The target is the ASCH domain-containing protein from Flavobacteriales, and the binder is a 73-residue minibinder.

Target sequence: MKALSIKQPWASLIAHGIKDIENRTWKTNFRGRIYIHASGTKVLNGLRVLTEEQYVIAQKIFLENGFDKFSDLPVSAIIGEVEIVDCVINHSSIWAEETELPEQLGNQCIWNWVLANPILYKNPILNVKGKLSFWEPDNHLEECIWCSGRSNFEEMIQDAGDNHYCPECWKEAEPILQAEYDEMIKNGEIDPLEANGFSFETGV
Starting binder sequence: DFVARMRKEGYSVYVKLSDPSPAQKVNTQEELVEILEKNKDAPRANILLIRGGYVADKITFPVKEYKEYLAQL

A model of the two together, with the target as the first chain:
């Protein structure tokens, strides 16, 4: 799966499902999922680059989704994934930059890449340098069974069914899995002797 | 009724949305539908079928299409 490097705050706005457009000066025929890579540099004026309408939406969702401030947004990291579903000009989204008519020199078209189905990773992949255009990360990333986000495979934890969990999801999942296992033992649905290897049942 | 059928087969049913909120156990189809209706803005949902202390199966779908996906189950 390929990555695209995007400056903050745009990368986080996309990953949280707030921004549905990526604006580029080049057209793409690519359709499919990409990693969202937050580039090593942020936009200069922070959230001031937003229009009033964009700011109202971003600020509300920002607070509701646990963003504290612009400076806390990750950089040099793969933070999620999203699907490119279309590439048009002058899309009606508030996030779409316009192409003026009747212009035009081809290099002056602003293409609106239409985005859908974002996933924000609970465990961003840190310390990843970006590249131009579409590029392939050399990290070994695997899907978390719990959140469907991706993580570095060497950091993942397995359950008894050979499913893999990102570290953050494992903190939530482990007590749930344990409680469900214990309940099956209490209900006699699992033989404790076969399941644990050390369970004694003297109840003749 | 999918939730009732899975529980009868010995699974516990959990819903994990694509937001930071924790997974929610559902005991009825009505509980599942209520969660999905309240969260139509969430891009994706995972239905996690847990048995034996691990995730035995997962169903993933866009939340806004949940009626079509549940109808196939």
């Amino acid at each position: 799966m390929k990555a695209l490097s995007i400056k903050q705050p745009w990368a986080s706005l996309i990953a949280h499902g707030i921004k549905d457009i990526e604006n580029r000066t080049w057209k793409t025929n690519f359709r499919g999922r990409i990693y969202i890579h937050a580039s090593g540099t942020k936009v200069l004026n922070g959230l001031r680059v937003l229009t009033e309408e964009q700011y109202v939406i971003a600020q509300k969702i920002f607070l509701e989704n646990g963003f504290d401030k612009f400076s806390d947004l990750p950089v040099s990291a793969i933070i999620g994934e999203v699907e490119i579903v279309d590439c048009v000009i002058n899309h009606s989204s508030i996030w779409a930059e316009e192409t003026e008519l009747p212009e035009q020199l081809g290099n002056q078209c602003i293409w609106n890449w239409v985005l859908a189905n974002p996933i924000l990773y609970k465990n961003p992949i840190l310390n990843v340098k970006g590249k131009l255009s579409f590029w392939e990360p050399d990290n070994h990333l695997e899907e978390c069974i719990w959140c469907s986000g991706r993580s570095n495979f060497e950091e993942m934890i397995q359950d008894a069914g050979d499913n893999h969990y990102c570290p953050e999801c494992w903190k939530e999942a482990e007590p749930i899995l344990q409680a469900e296992y214990d309940e099956m033992i209490k209900n006699g649905e699992i033989d404790p002797l076969e399941a644990n290897g050390f369970s004694f049942e003297t109840g003749v | 009724d999918f939730v009732a059928r899975m529980r009868k087969e010995g699974y516990s049913v959990y819903v994990k949305l694509s937001d930071p909120s924790p997974a929610q156990k559902v005991n009825t189809q009505e509980e599942l539908v209520e969660i999905l209706e309240k969260n139509k803005d969430a891009p994706r949902a995972n239905i996690l079928l847990i048995r034996g202390g691990y995730v035995a199966d997962k169903i993933t779908f866009p939340v806004k299409e949940y009626k079509e996906y549940l109808a196939q189950l």

Both the structures and the binding outcomes described here are computed, not measured in a laboratory.

The first step combines D19→N and K25→Y, two loop mutations in the binder, and is predicted to bind about as well as the starting design, which remains the working design. D19 only grazes target K122, and N19 loses even that. K25 forms a salt bridge with target E180, whereas Y25 has no lasting contact. The binder's S12 and Y14 also hydrogen-bond to E180, which may be why losing the charge pair costs so little.

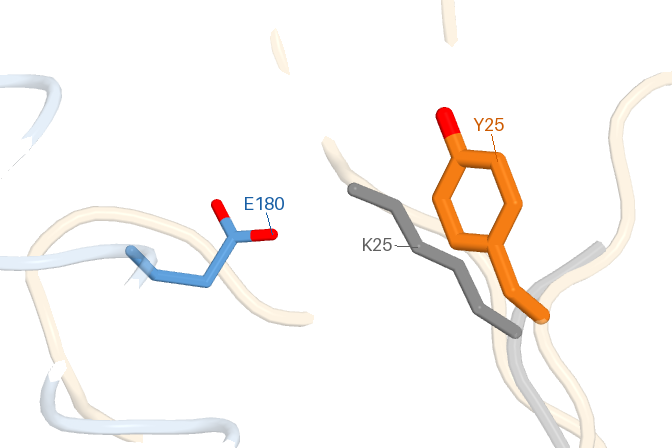
K25→Y near target residue E180, with the old side chain in gray, the new one in orange and the target in blue. Dashes in these pictures mark polar contacts in a single prediction; the text counts only contacts that most of the models share.

The next step joins R51→N, at the end of the binder's second strand, to G53→P in the loop that follows. The modelled interface neither improves nor deteriorates, and the working design stands. R51 lies against target M184, while the shorter N51 scarcely reaches it. P53, in turn, settles against target A160 and Y181, which glycine only brushes. The new contact may offset the lost one.

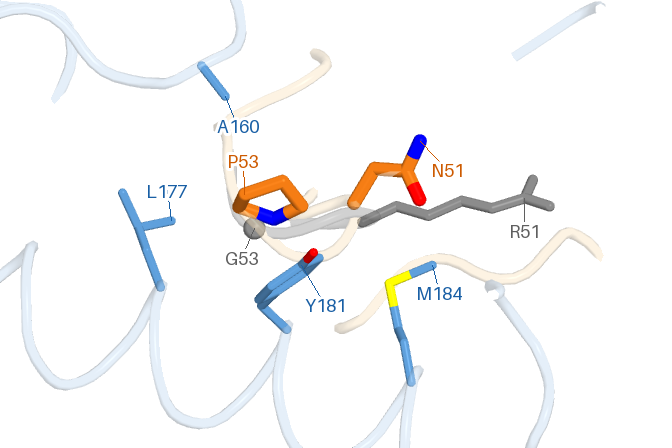
R51→N and G53→P beside target residues A160, L177, Y181 and M184.

N46→H plus I50→W changes two strand 2 residues at the centre of the interface, and is predicted to bind far worse, so neither mutation is kept. In the working design, N46 hydrogen-bonds to the backbone of target W146 and to S148, while I50 nestles among W146, L177 and E180. The variant has no reliably predicted pose, so its contacts cannot be compared. Tryptophan is much bulkier than isoleucine and may not fit, but the pair doesn't show which mutation does the harm.

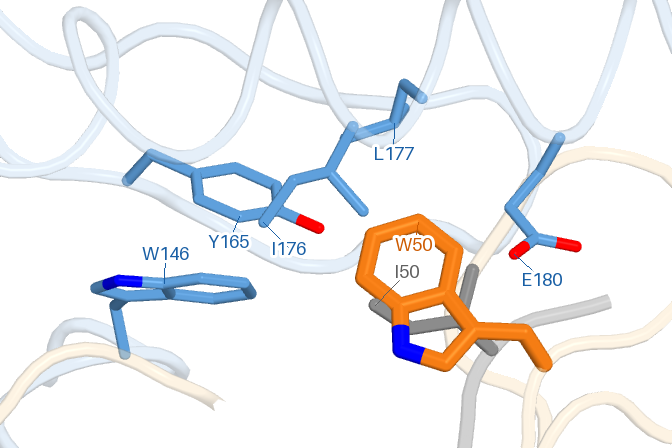
I50→W with target residues W146, Y165, I176, L177 and E180.

P22→Y, in a loop, comes with P62→D, in strand 3, and the pair is expected to be neither a stronger nor a weaker binder. The working design is unchanged. Y22 touches target E172 as lightly as P22 does, and D62 gives up a faint contact with N117. Elsewhere, K16 loses its salt bridge with E172 and N46 loses its hydrogen bonds to W146 and S148. The contacts don't explain why the prediction holds level despite these losses.

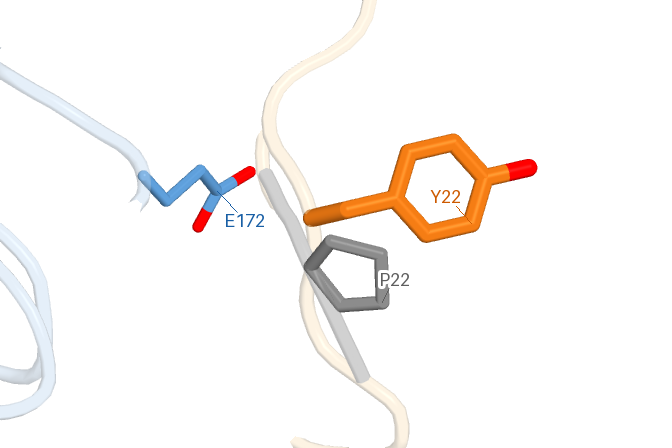
P22→Y close to target residue E172.

With P43→Q in a loop and N46→F in strand 2, predicted binding is again about level, and the working design stays. Q43 rests on target P118, as proline does. F46 gives up asparagine's hydrogen bonds and lies against C147 and S148 instead, so new aromatic contact may compensate for lost polar contact. The binder's K58 also loses its salt bridge with E143.

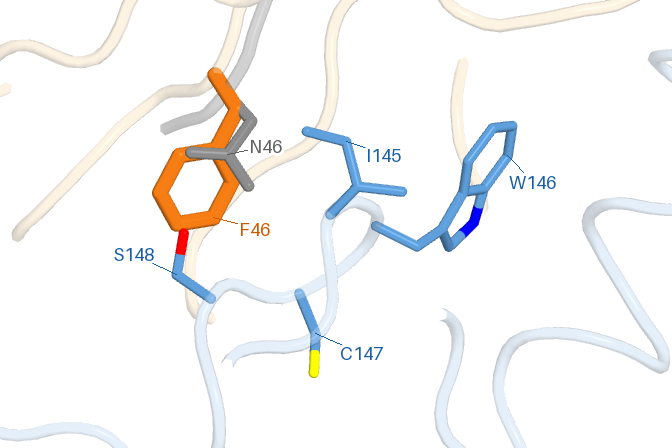
N46→F with target residues I145, W146, C147 and S148.

Y14→R and K16→M, both in strand 1, leave the predicted binding much as it was, and the working design does not change. Y14 packs against target I176 and E180 and hydrogen-bonds to E180; R14 keeps only the I176 contact. M16 still covers W146 but cannot form lysine's salt bridge with E172. The binder also loses the bonds from S12 and K25 to E180 and from N46 to the W146 backbone. New hydrogen bonds from the backbones of G52 and G53 to E180 may make up part of the difference.

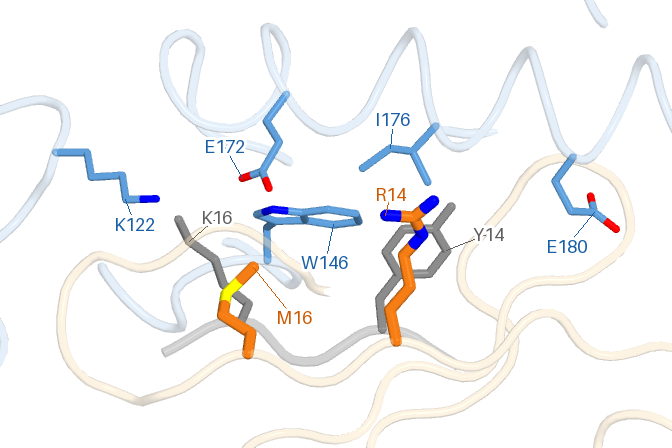
Y14→R and K16→M around target residues K122, W146, E172, I176 and E180.

P43→Q returns, this time with D57→K in strand 3, and the pair is predicted to bind better than the working design. Both mutations are carried forward. The proline packs on target P118, whereas the side chain of Q43 now hydrogen-bonds to the backbone of A15 and L120. Glutamine's polar side chain can make bonds that proline's cannot, a plausible source of the gain. Residue 57 has no steady target contact before or after, but its charge reverses, so its share remains open.

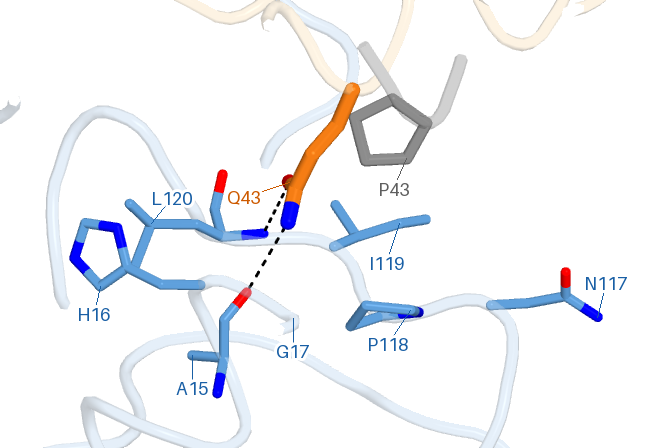
P43→Q near target residues A15, H16, G17, N117, P118, I119 and L120.

Y14→K in strand 1 and R51→E in strand 2 are expected to hurt, and the working design keeps Y14 and R51. K14 still touches target I176 but loses tyrosine's packing and hydrogen bond at E180, and K25 loses its salt bridge there too. E51 hardly reaches M184. Since R14 and N51 are each tolerated in other pairs, the negative charge of E51, on the face near acidic E180, is one possible cause, though the two mutations aren't separated.

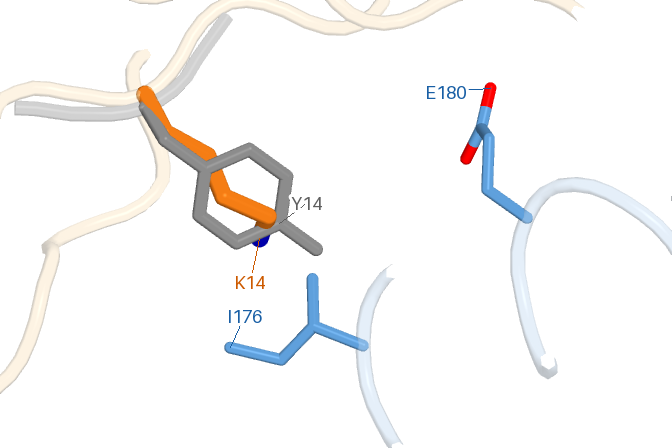
Y14→K facing target residues I176 and E180.

The next pair is G52→F, in a loop, and V55→Q, in strand 3; it is predicted to bind more weakly and is not adopted. F52 gains packing on target M184 and I190, where glycine makes only passing contact with Y181 and M184. Q55 keeps its backbone hydrogen bonds to D159 and N163 and adds a side-chain bond to the I145 backbone, but it no longer packs on W146. K58 loses its own bond to the I145 backbone. Replacing greasy valine with a polar side chain beside W146 may be what costs binding.

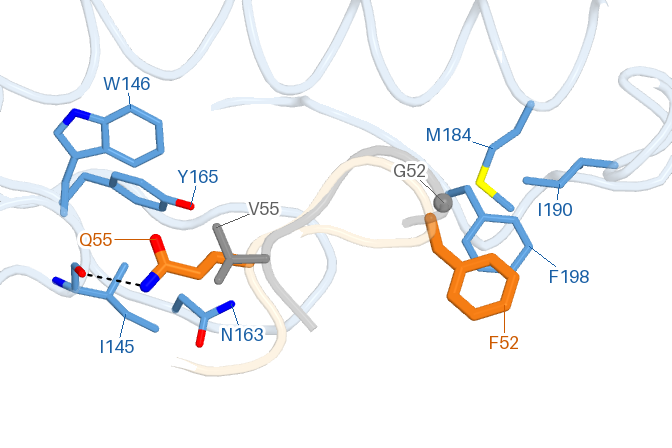
G52→F and V55→Q with target residues I145, W146, N163, Y165, M184, I190 and F198.

Q43→S, in the loop, is tried with L48→E, in strand 2, and the modelled interface deteriorates severely, so the working design remains. Q43 bonds to the backbone of target A15 and L120, and L48 lies on W146. No dependable pose is predicted for the variant. A charged glutamate is a poor substitute for leucine against an aromatic ring, which may account for much of the damage, but serine's part is not isolated.

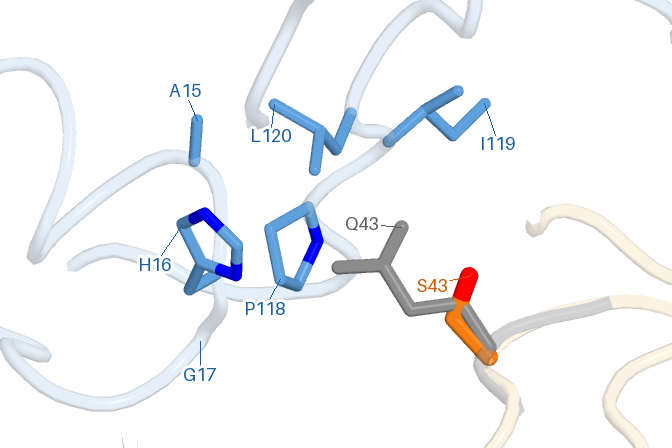
Q43→S laid onto the earlier design's pose, with target residues A15, H16, G17, P118, I119 and L120.

Q43→L and Y54→A, in the loop and in strand 3, are predicted to bind about as tightly as the working design, which is retained. L43 trades glutamine's hydrogen bonds for packing on target G17. Y54 packs on D159, A160 and G161, while the much smaller A54 makes only glancing contacts. The contacts alone would suggest a loss, and they don't explain why none is predicted.

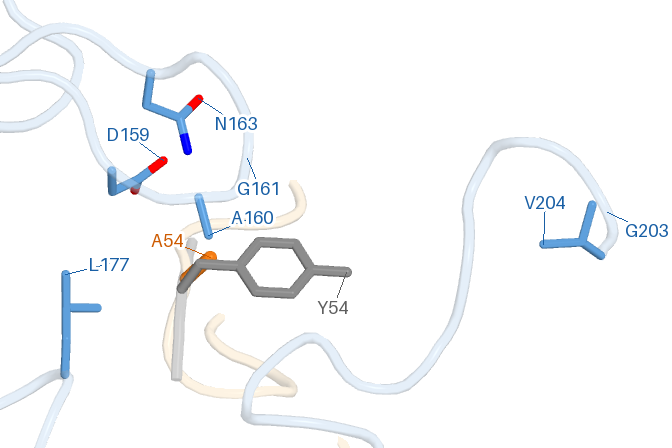
Y54→A among target residues D159, A160, G161, N163, L177, G203 and V204.

R44→Y in strand 2, together with Y54→R in strand 3, gives no clear change in predicted binding, and the working design holds. Y44 keeps arginine's packing on target I119, adds S148 and hydrogen-bonds to the C147 backbone. R54 contacts D159, G161 and L177 only lightly, and the backbone of V55 loses its bond to D159. Gains at 44 may balance losses around 54.

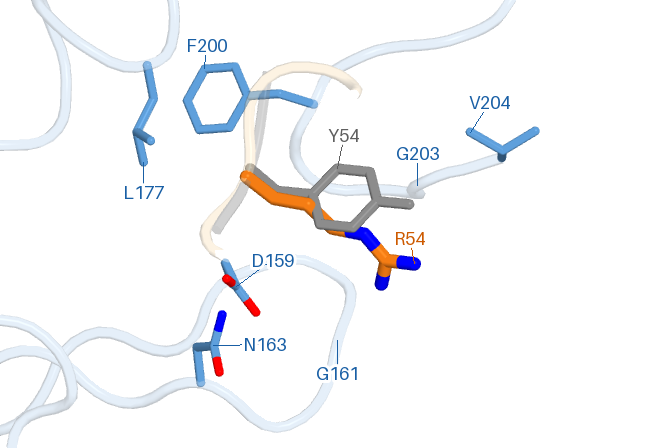
Y54→R near target residues D159, G161, N163, L177, F200, G203 and V204.

G52→I and V55→F, in the loop and in strand 3, are expected to make a much weaker binder, and neither is kept. I52 packs on target M184 and I190, yet F55 retains only a slight touch on N163, losing valine's packing on I145 and W146 and its backbone bonds to D159 and N163. Q43 loses its hydrogen bonds as well. Phenylalanine may simply be too large for valine's place.

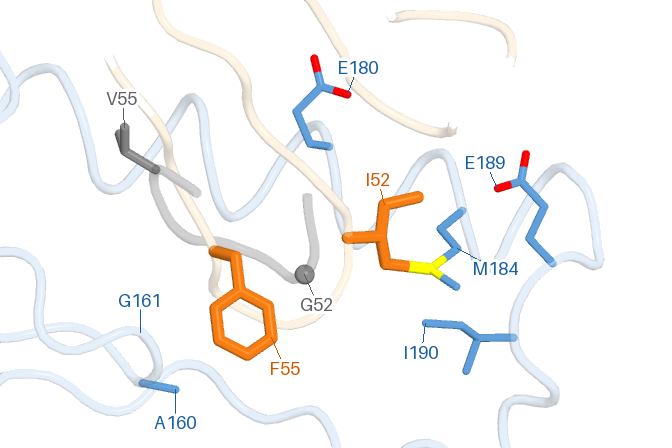
G52→I and V55→F, with the old binder laid onto the new pose, near target residues A160, G161, E180, M184, E189 and I190.

P20→G, in a loop, accompanies Y54→R in strand 3, and the pair is predicted to bind more tightly; both mutations join the working design. Residue 20 has no steady target contact in either form. R54 again swaps tyrosine's packing for light contacts, and V55 again loses its backbone bond to D159, while R44 gains packing on S148. This small gain doesn't clearly explain the improvement. As Y54→R is neutral alongside R44→Y, the benefit cannot be assigned to either mutation.

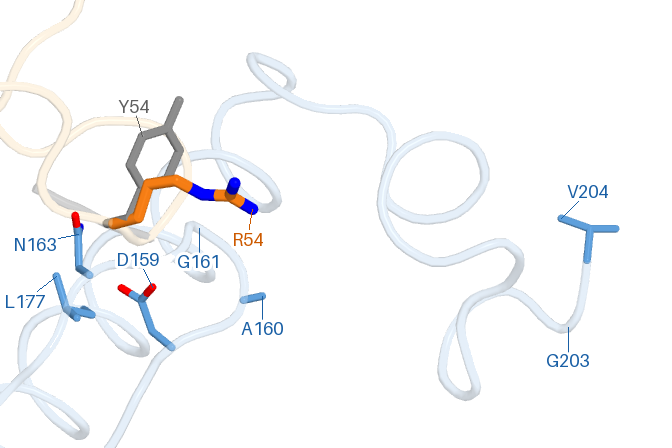
Y54→R with target residues D159, A160, G161, N163, L177, G203 and V204.

Q43→P and R54→Y restore the starting residues at both positions, and together they are predicted to bind worse than the working design, which stays as it is. Q43 bonds to the backbone of target A15, P118 and L120 and packs on I119; P43 only packs on P118. Y54 regains its contacts with D159, A160 and G161, and V55 its bond to D159, but R44 loses S148. The lost hydrogen bonds at 43 may outweigh the recovered packing.

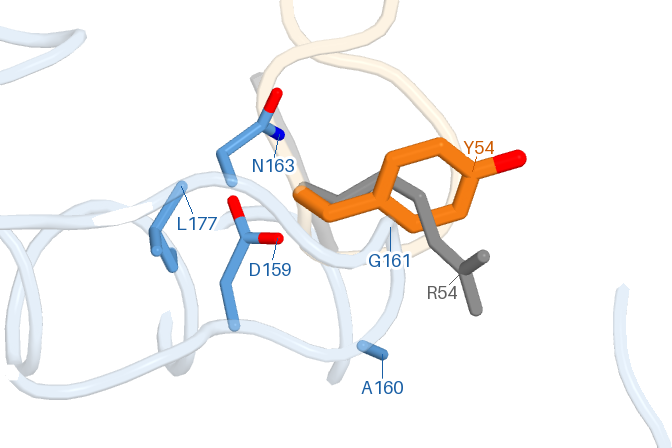
R54→Y beside target residues D159, A160, G161, N163 and L177.

The best design overall therefore carries P20→G, P43→Q, Y54→R and D57→K, and is predicted to bind better than the starting design.

Final binder sequence: DFVARMRKEGYSVYVKLSDGSPAQKVNTQEELVEILEKNKDAQRANILLIRGGRVAKKITFPVKEYKEYLAQL

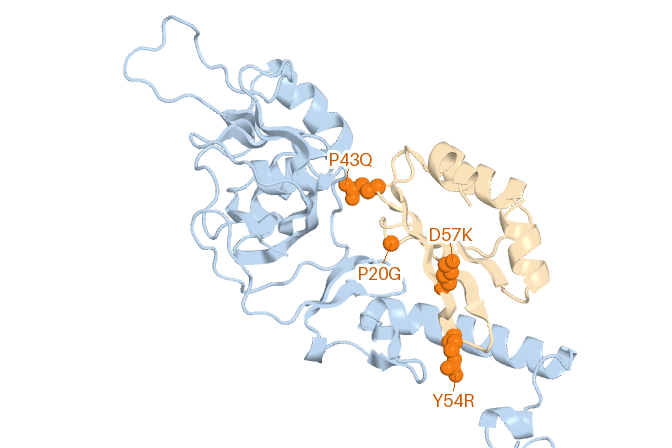
The whole final complex, with the target in pale blue, the binder in pale orange and the side chains that differ from the start as orange spheres.

The predictions favor a binder that covers target W146 with compact, greasy side chains: L48, I50 and V55. Large or polar replacements here appear only in pairs that lose, so avoiding them is sensible, though no single mutation is proven at fault. Around E180 and E172, the final design uses hydroxyl groups (S12, Y14) and positive charges (K16, K25). Individual contacts there can be lost without a predicted penalty, but adding negative charge nearby, as in R51→E, looks risky. At position 43, a side chain that can hydrogen-bond to the exposed backbone of A15, P118 and L120 seems useful; glutamine is in both the pair that brings it in and the final design, although leucine is tolerated in one pair. N46 bonds well to W146 and S148, yet phenylalanine can stand in. K58, never mutated, pairs with E143 and is reasonable to keep. Position 54 is permissive, and its packing is a poor guide to the predicted outcome.